# Side-chain replacements in an antibody against a PIN domain protein

The starting design was an antibody Fv, with heavy (HC) and light (LC) variable domains, set against a PIN domain-containing protein from Burkholderiales.

Target sequence: MLAGSVDTNVLVRLVAQDDPLQAQAVDRLFARHAKKSEMLLVPVTVVLELELALRSRLNQSKAQVLETLEALLSVVELSFESEDAVEQALMDYAEGGADFGEYLHLALARKGRALPFYTFDRKATRATGAKAF

Starting design: VH: QVQLVQSGAEVKKPGASVKVSCKASGYKPRKYNDNWVRQAPGQGLEWMGEILHYRHKSYYDEKFQGRVTMTRDTSISTAYMELSRLRSDDTAVYYCARLVQQGNEIKTYWGQGTTVTVSS VL: DIQMTQSPSFLSASVGDRVTITCRASQSIEIYLAWYQQKPEKAPKRLIYKAVFLESGVPSRFSGSGSGTEFTLTISSLQPEDFATYYCQQTEDDSLTFGQGTKLEIK

Structure prediction before any mutation:
Amino acid sequence: MLAGSVDTNVLVRLVAQDDPLQAQAVDRLFARHAKKSEMLLVPVTVVLELELALRSRLNQSKAQVLETLEALLSVVELSFESEDAVEQALMDYAEGGADFGEYLHLALARKGRALPFYTFDRKATRATGAKAF
Amino acid sequence: QVQLVQSGAEVKKPGASVKVSCKASGYKPRKYNDNWVRQAPGQGLEWMGEILHYRHKSYYDEKFQGRVTMTRDTSISTAYMELSRLRSDDTAVYYCARLVQQGNEIKTYWGQGTTVTVSS
Amino acid sequence: DIQMTQSPSFLSASVGDRVTITCRASQSIEIYLAWYQQKPEKAPKRLIYKAVFLESGVPSRFSGSGSGTEFTLTISSLQPEDFATYYCQQTEDDSLTFGQGTKLEIK
């Protein structure tokens, strides 16, 4: 059952661990929901915003961003909006040279039965369903 | 189905330590937290603490602070509970309870229990 | 800590009976109460969570009610397999306190 949702900065606090008290508070919030058989929604827009924050604010490399997002997808208490699309975007990002956001847009377009996904990003067009014009 | 298999019964002397394992067989869920619960002979259930999936963080009941350590090895879907400075009143059956995200639900699976006997 | 007190501690009943087990919390836990069944030499099994929601596969003769500090587990028509010990557990805070248990035996 969804009992709420989380903002990008809640997830950043958990990942960065630069404020141990806030990080523990996030851990305790999540654990309480799991024990109540409740989950927290991560909106897909938060996933996109989080990737930018990991890369620009926390200076994570592509490999670190992949590792971080994959770890968060494994959190028991988090229910990701369009999780299948997020997972597909991570796989495409791991293999390709375009930005994560392009692969997320493509995965959502595929889920929405709205292919092709038109883009100016030539690296993204190597992924099935993305098309240059 | 998740099936949890715990390590075998242990007999210990006071002052020793015990480490109980809890391993998933069959289906190995990606998203899970582990809780540890014990039950002394003829008594009720007592929550001991938990270990979270993310960063393997552990949180213990105040009664066990300083004596219990909960760890895990996710590569083999195994959790561990170690209790030190054992006393005779630590004699109990120790259970792992695994909270697993399955679809839109969080389901709880229990190990079969591990009997720990502390006697001189 | 939040203390959980069950009543009765012991209950004798016959197959077909309707039984009620009560759990009281020392402070409000809103709806965050679970009910467990445990048979001899077996792990506990969760029956109900958030006071009223049946776990998947739990027979509909089991029902939960209550909120705040007073909660009730009801078995509408006892079956032979229902003779067990029943525990409530608060899930409001981090300490997950259990009640002392109610042993349900054949009359």
């Amino acid at each position: 059952m969804l009992a709420g949702s989380v903002d990008t900065n809640v997830l950043v606090r958990l990942v960065a661990q630069d404020d141990p008290l806030q990080a523990q508070a996030v851990d305790r919030l999540f654990a309480r929901h799991a024990k109540k058989s409740e989950m927290l929604l991560v909106p897909v827009t938060v996933v996109l915003e989080l990737e930018l924050a990991l890369r620009s604010r926390l200076n994570q490399s592509k490999a670190q961003v992949l590792e971080t997002l994959e770890a968060l997808l494994s959190v028991v208490e988090l229910s990701f909006e369009s999780e299948d699309a997020v997972e597909q975007a991570l796989m495409d990002y791991a293999e390709g040279g375009a930005d994560f956001g392009e692969y997320l847009h493509l995965a959502l377009a595929r889920k929405g039965r709205a292919l092709p996904f038109y883009t100016f990003d030539r690296k993204a067009t190597r992924a099935t369903g993305a098309k240059a014009f | 189905q998740v099936q949890l298999v715990q390590s075998g019964a242990e007999v210990k002397k006071p002052g020793a330590s015990v480490k109980v394992s809890c391993k998933a067989s069959g289906y190995k869920p990606r998203k899970y937290n582990d809780n540890w619960v014990r039950q002394a002979p003829g008594q009720g259930l007592e929550w001991m603490g938990e270990i979270l999936h993310y960063r393997h963080k552990s949180y213990y009941d105040e009664k066990f602070q300083g004596r219990v350590t909960m760890t895990r090895d996710t590569s083999i879907s195994t959790a561990y509970m170690e209790l030190s400075r054992l006393r005779s009143d630590d004699t109990a059956v120790y259970y792992c309870a695994r909270l697993v995200q399955q679809g839109n639900e969080i389901k709880t699976y229990w190990g079969q229990g591990t009997t720990v006997t502390v006697s001189s | 800590d939040i203390q959980m007190t069950q009543s009765p501690s012991f209950l004798s009943a016959s197959v077909g009976d309707r039984v009620t087990i009560t759990c009281r919390a020392s402070q409000s836990i809103e709806i965050y109460l679970a009910w467990y069944q445990q048979k001899p030499e077996k792990a506990p099994k969760r029956l109900i969570y958030k006071a009223v929601f049946l776990e998947s596969g739990v027979p509909s003769r089991f029902s939960g009610s209550g909120s705040g500090t007073e909660f009730t587990l009801t078995i509408s028509s006892l079956q032979p397999e229902d003779f067990a010990t029943y525990y409530c557990q608060q899930t409001e805070d981090d300490s997950l306190t259990f009640g002392q248990g109610t042993k349900l035996e054949i009359k």

All structures and binding effects were computed, not measured. Residues are numbered sequentially along each chain; those without an HC or LC label belong to the target.

The HC loops covered the target segment from A71 to L78 and the helix bearing D27 and A31. The LC lay along K35, K36, S37 and E38 and reached M1. Each design was made from the best one so far, its parent, and compared with it.

## LC Y32L

LC Y32, in CDR-L1, rested against K36 and E38 and hydrogen-bonded to the latter. With leucine, predicted binding was weaker. No reliable pose emerged, so the loss of the polar hydroxyl was only a possible cause.

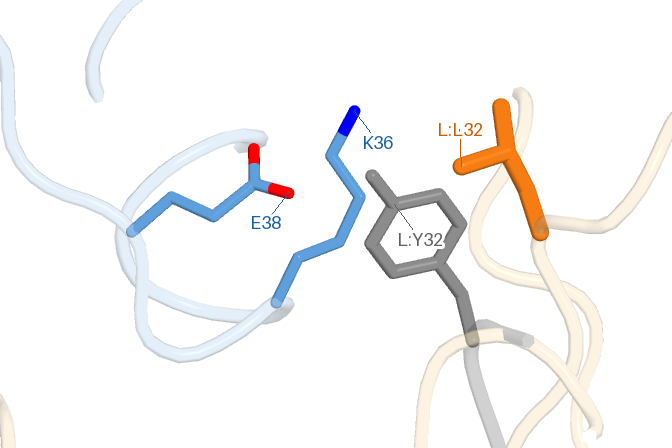
LC Y32L beside K36 and E38, with the old side chain gray, the new one orange and target residues blue. Dashes in these pictures mark polar contacts in a single prediction; a bond that most other predictions lack is treated as absent in the text.

## LC K50L

In CDR-L2, LC K50 touched M1 and formed a salt bridge with E38. Leucine left predicted binding about the same, and the parent was kept. Only the M1 contact survived at this position, suggesting that the bridge was dispensable or offset by new HC contacts.

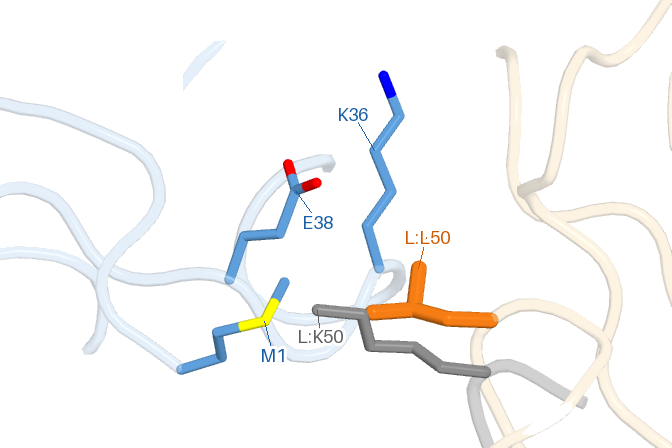
LC K50L with M1, K36 and E38.

## HC R30K

HC R30, in CDR-H1, had no steady partner on the target. Its replacement by lysine made little predicted difference and was not retained. Lysine found no lasting contact either, so one unengaged cation had apparently replaced another.

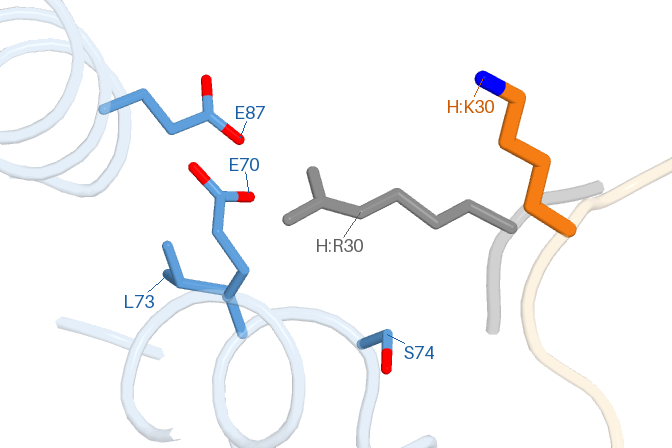
HC R30K near E70, L73, S74 and E87.

## LC E92H

LC E92 of CDR-L3 formed a salt bridge with K36. The modelled interaction was essentially unchanged with histidine, and the parent stayed. The ring only grazed R32 and K36, implying that this ion pair had contributed little, as is common where water competes for charges.

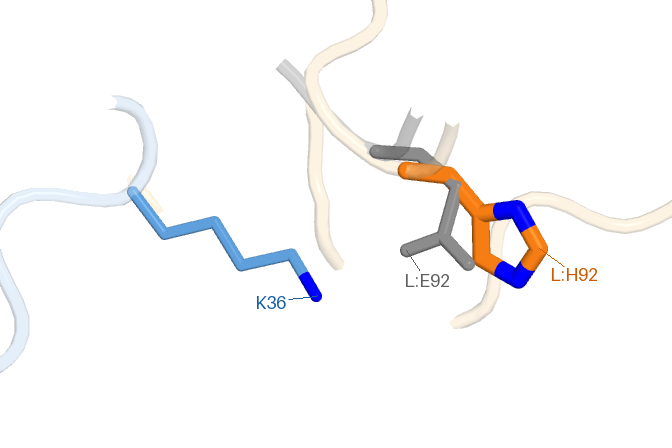
LC E92H beside K36.

## LC Y32P

Proline was next placed at LC Y32, the neighbor of K36 and E38. The result was a predicted loss. Proline still met K36 but not E38, and LC F53 parted from M1. As with leucine, the missing polar group may have mattered.

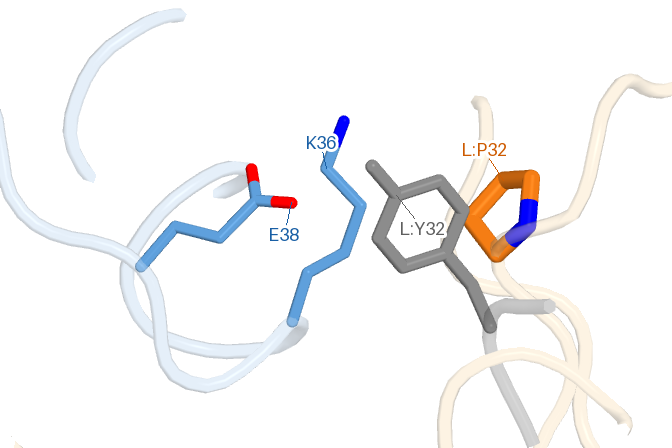
LC Y32P with K36 and E38.

## HC R30H

Histidine took the place of the unengaged HC R30. Predicted binding hardly moved, so arginine remained. Histidine merely brushed S74, probably too lightly to count.

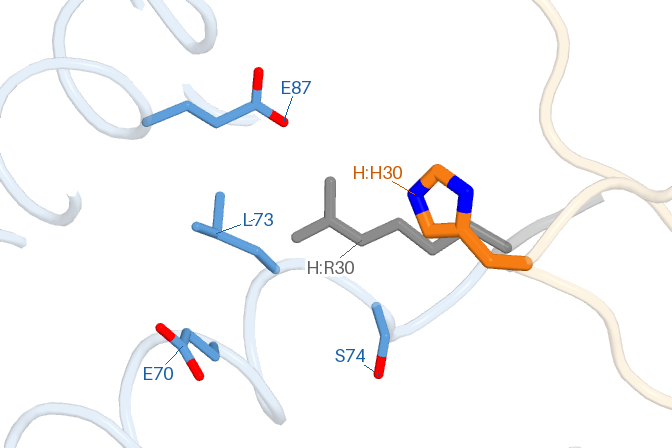
HC R30H near E70, L73, S74 and E87.

## HC Q101F

HC Q101, in CDR-H3, lay against M39 and hydrogen-bonded to the backbone of V76 and L78. Phenylalanine was predicted to destabilize the complex greatly. This design could not be placed on the target with confidence, but a phenyl ring cannot reproduce an amide's hydrogen bonds, and its bulk may also have fitted poorly.

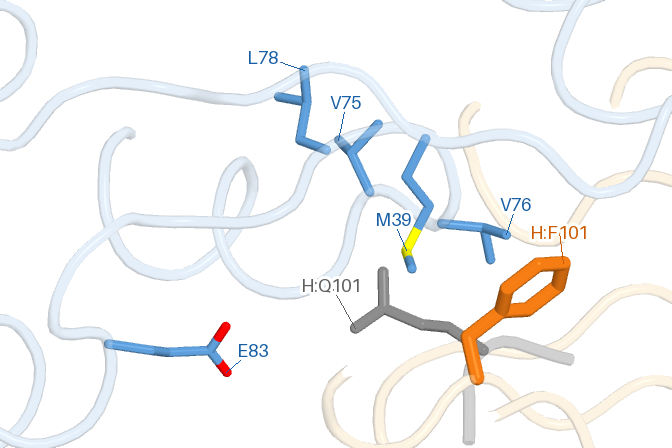
HC Q101F among M39, V75, V76, L78 and E83.

## LC Y32E

Glutamate replaced LC Y32, putting a negative charge where the ring had met K36 and E38. Predicted binding held about level, and tyrosine was kept. The carboxylate formed a salt bridge with K36. Taken with leucine and proline, this suggested that the position needed a polar interaction, with either neighbor, more than an aromatic ring.

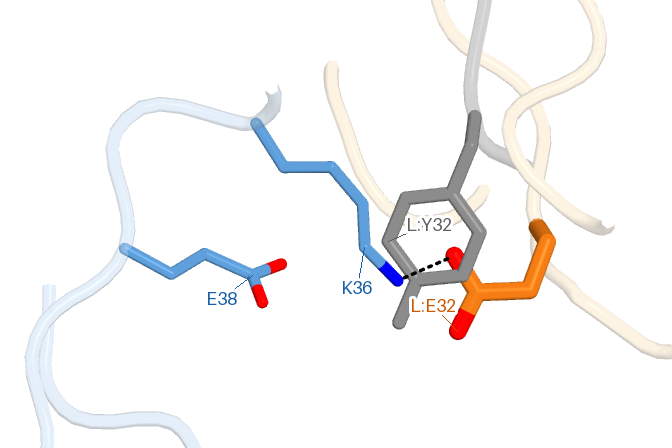
LC Y32E beside K36 and E38.

## HC H53N

HC H53, in CDR-H2, leaned on S74. With asparagine, predicted binding was far stronger, and this design became the parent.

Asparagine itself scarcely reached S74, but its surroundings changed. HC R30 now met S74, HC K57 hydrogen-bonded to Q17, and HC K31 switched its hydrogen bond from the backbone of L73 to that of L78. Although contacts were also lost, including that of HC L52 with A31, the smaller side chain may have let both loops settle more favorably.

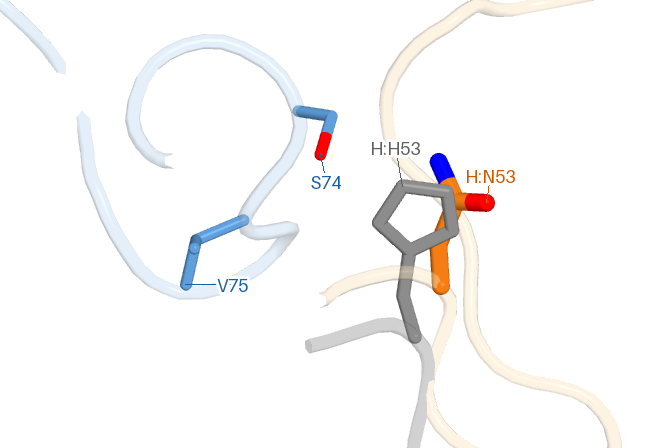
HC H53N next to S74 and V75.

## HC R30N

In the new parent, HC R30 lay against L73 and S74 and formed a salt bridge with E87. Asparagine brought a predicted gain and was carried forward.

It made no steady target contact. However, HC N53 gained a hydrogen bond to the S74 backbone, and HC K31 recovered its bond to the L73 backbone while giving up some packing. A short, neutral residue perhaps left its neighbors room to bond. Lysine and histidine had been tried only before HC H53N, so the comparison with them was indirect.

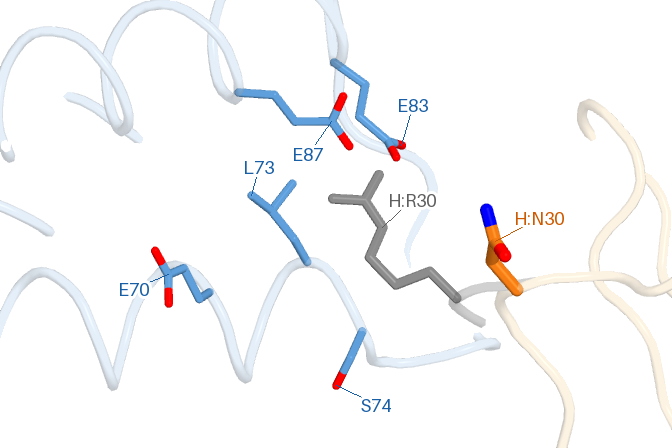
HC R30N with E70, L73, S74, E83 and E87.

## HC K57Y

HC K57 of CDR-H2 now formed a salt bridge with D27. The modelled interaction got weaker with tyrosine. The ring packed against D27 without balancing its charge, and HC Y59 lost its hydrogen bond to the same residue. The carboxylate was probably left short of polar partners.

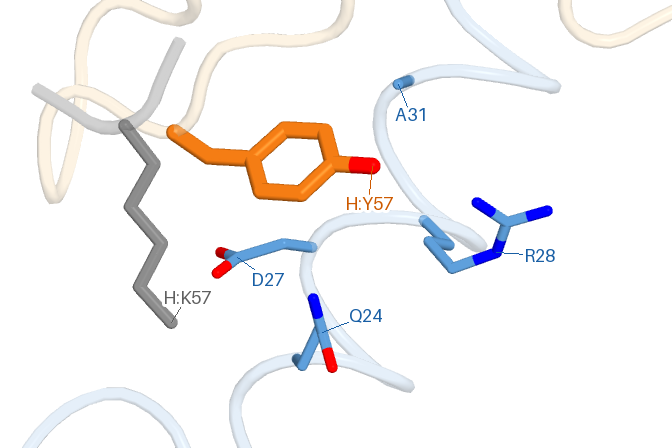
HC K57Y near Q24, D27, R28 and A31, with the parent laid onto the new pose.

## LC Y49Q

The framework residue LC Y49 sat against S37. Glutamine was predicted to strengthen binding and joined the parent. It contacted M1 instead, while HC K31 gained packing on S74, V75 and V76, and HC L52 left D27 and A31. A shift in the seating of the Fv may have been responsible, since the local contacts offered no clear explanation.

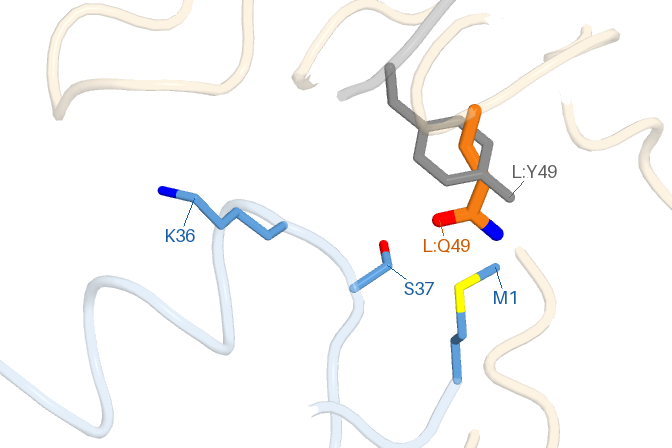
LC Y49Q with M1, K36 and S37.

## LC T91F

LC T91, in CDR-L3, hydrogen-bonded to K36 through its own backbone. Phenylalanine caused a large predicted loss. The ring touched K36, but the backbone bonds from both LC 91 and LC E92 to that lysine disappeared, as did the contact of LC Q49 with M1. Its bulk likely kept K36 from the loop backbone.

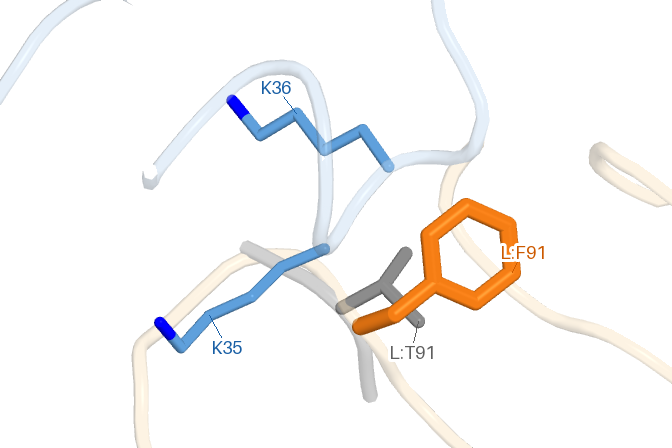
LC T91F beside K35 and K36.

## HC Y54F

HC Y54, in CDR-H2, nestled among L14, D27, F30 and V75 and hydrogen-bonded to D27. Phenylalanine, which lacks only the hydroxyl, was predicted to weaken binding. The ring kept the same neighbors, pointing to the lost hydrogen bond as the probable cause.

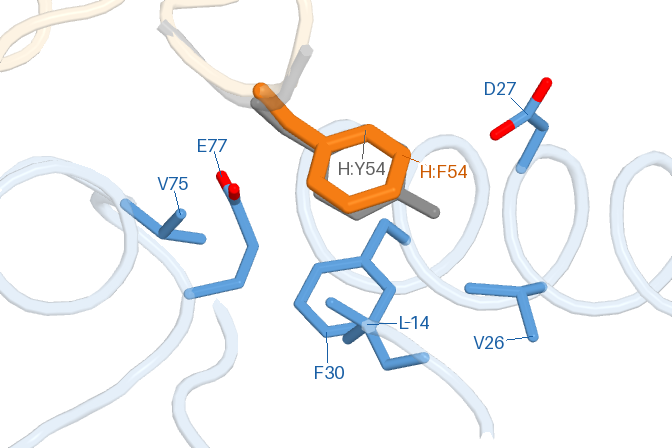
HC Y54F among L14, V26, D27, F30, V75 and E77.

## HC K31L

HC K31, in CDR-H1, ran along L73 to V76, hydrogen-bonded to the backbone of L73 and L78, and formed a salt bridge with E83. Predicted binding was weaker with leucine, so the parent stood. Leucine kept only the packing on S74 and V76, which apparently could not make up for the bonds of the ammonium group.

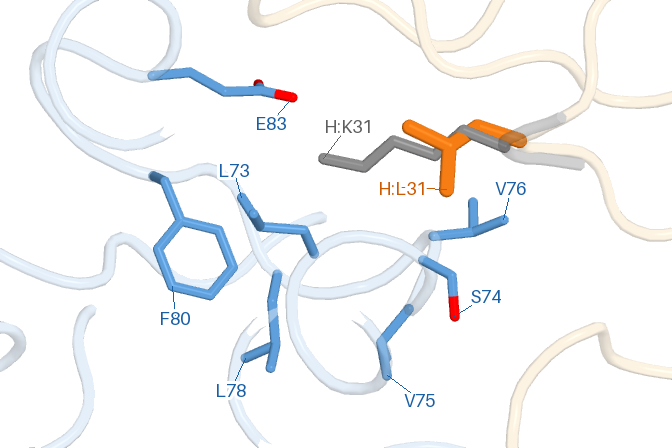
HC K31L with L73 to V76, L78, F80 and E83.

## The final design and what the target favored

The best design was HC R30N + HC H53N + LC Y49Q. Its interface was modelled with confidence, and its predicted binding was far stronger than that of the start.

Final design: VH: QVQLVQSGAEVKKPGASVKVSCKASGYKPNKYNDNWVRQAPGQGLEWMGEILNYRHKSYYDEKFQGRVTMTRDTSISTAYMELSRLRSDDTAVYYCARLVQQGNEIKTYWGQGTTVTVSS VL: DIQMTQSPSFLSASVGDRVTITCRASQSIEIYLAWYQQKPEKAPKRLIQKAVFLESGVPSRFSGSGSGTEFTLTISSLQPEDFATYYCQQTEDDSLTFGQGTKLEIK

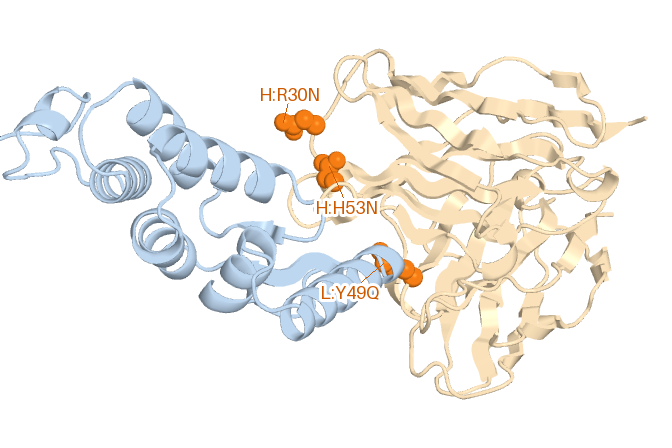
The final complex, with the target pale blue, the binder pale orange and side chains that differ from the start as orange spheres.

The predictions favored polar side chains that could bond to the target backbone between L73 and L78: lysine at HC 31, which also paired with E83, and glutamine at HC 101. Around D27, they preferred tyrosine at HC 54, combining hydrophobic packing with a hydrogen bond, and lysine at HC 57. Beside these anchors, smaller neutral amides did best, with asparagine at HC 30 and HC 53 and glutamine at LC 49.

Near K36, the predictions favored the compact threonine at LC 91 and a polar residue, tyrosine or glutamate, at LC 32. The salt bridges of LC 50 and LC 92 each appeared dispensable in the starting design. The replacements to avoid were phenylalanine at HC 101 or LC 91 above all, followed by those that took polar partners from D27 or put a nonpolar residue at HC 31 or LC 32.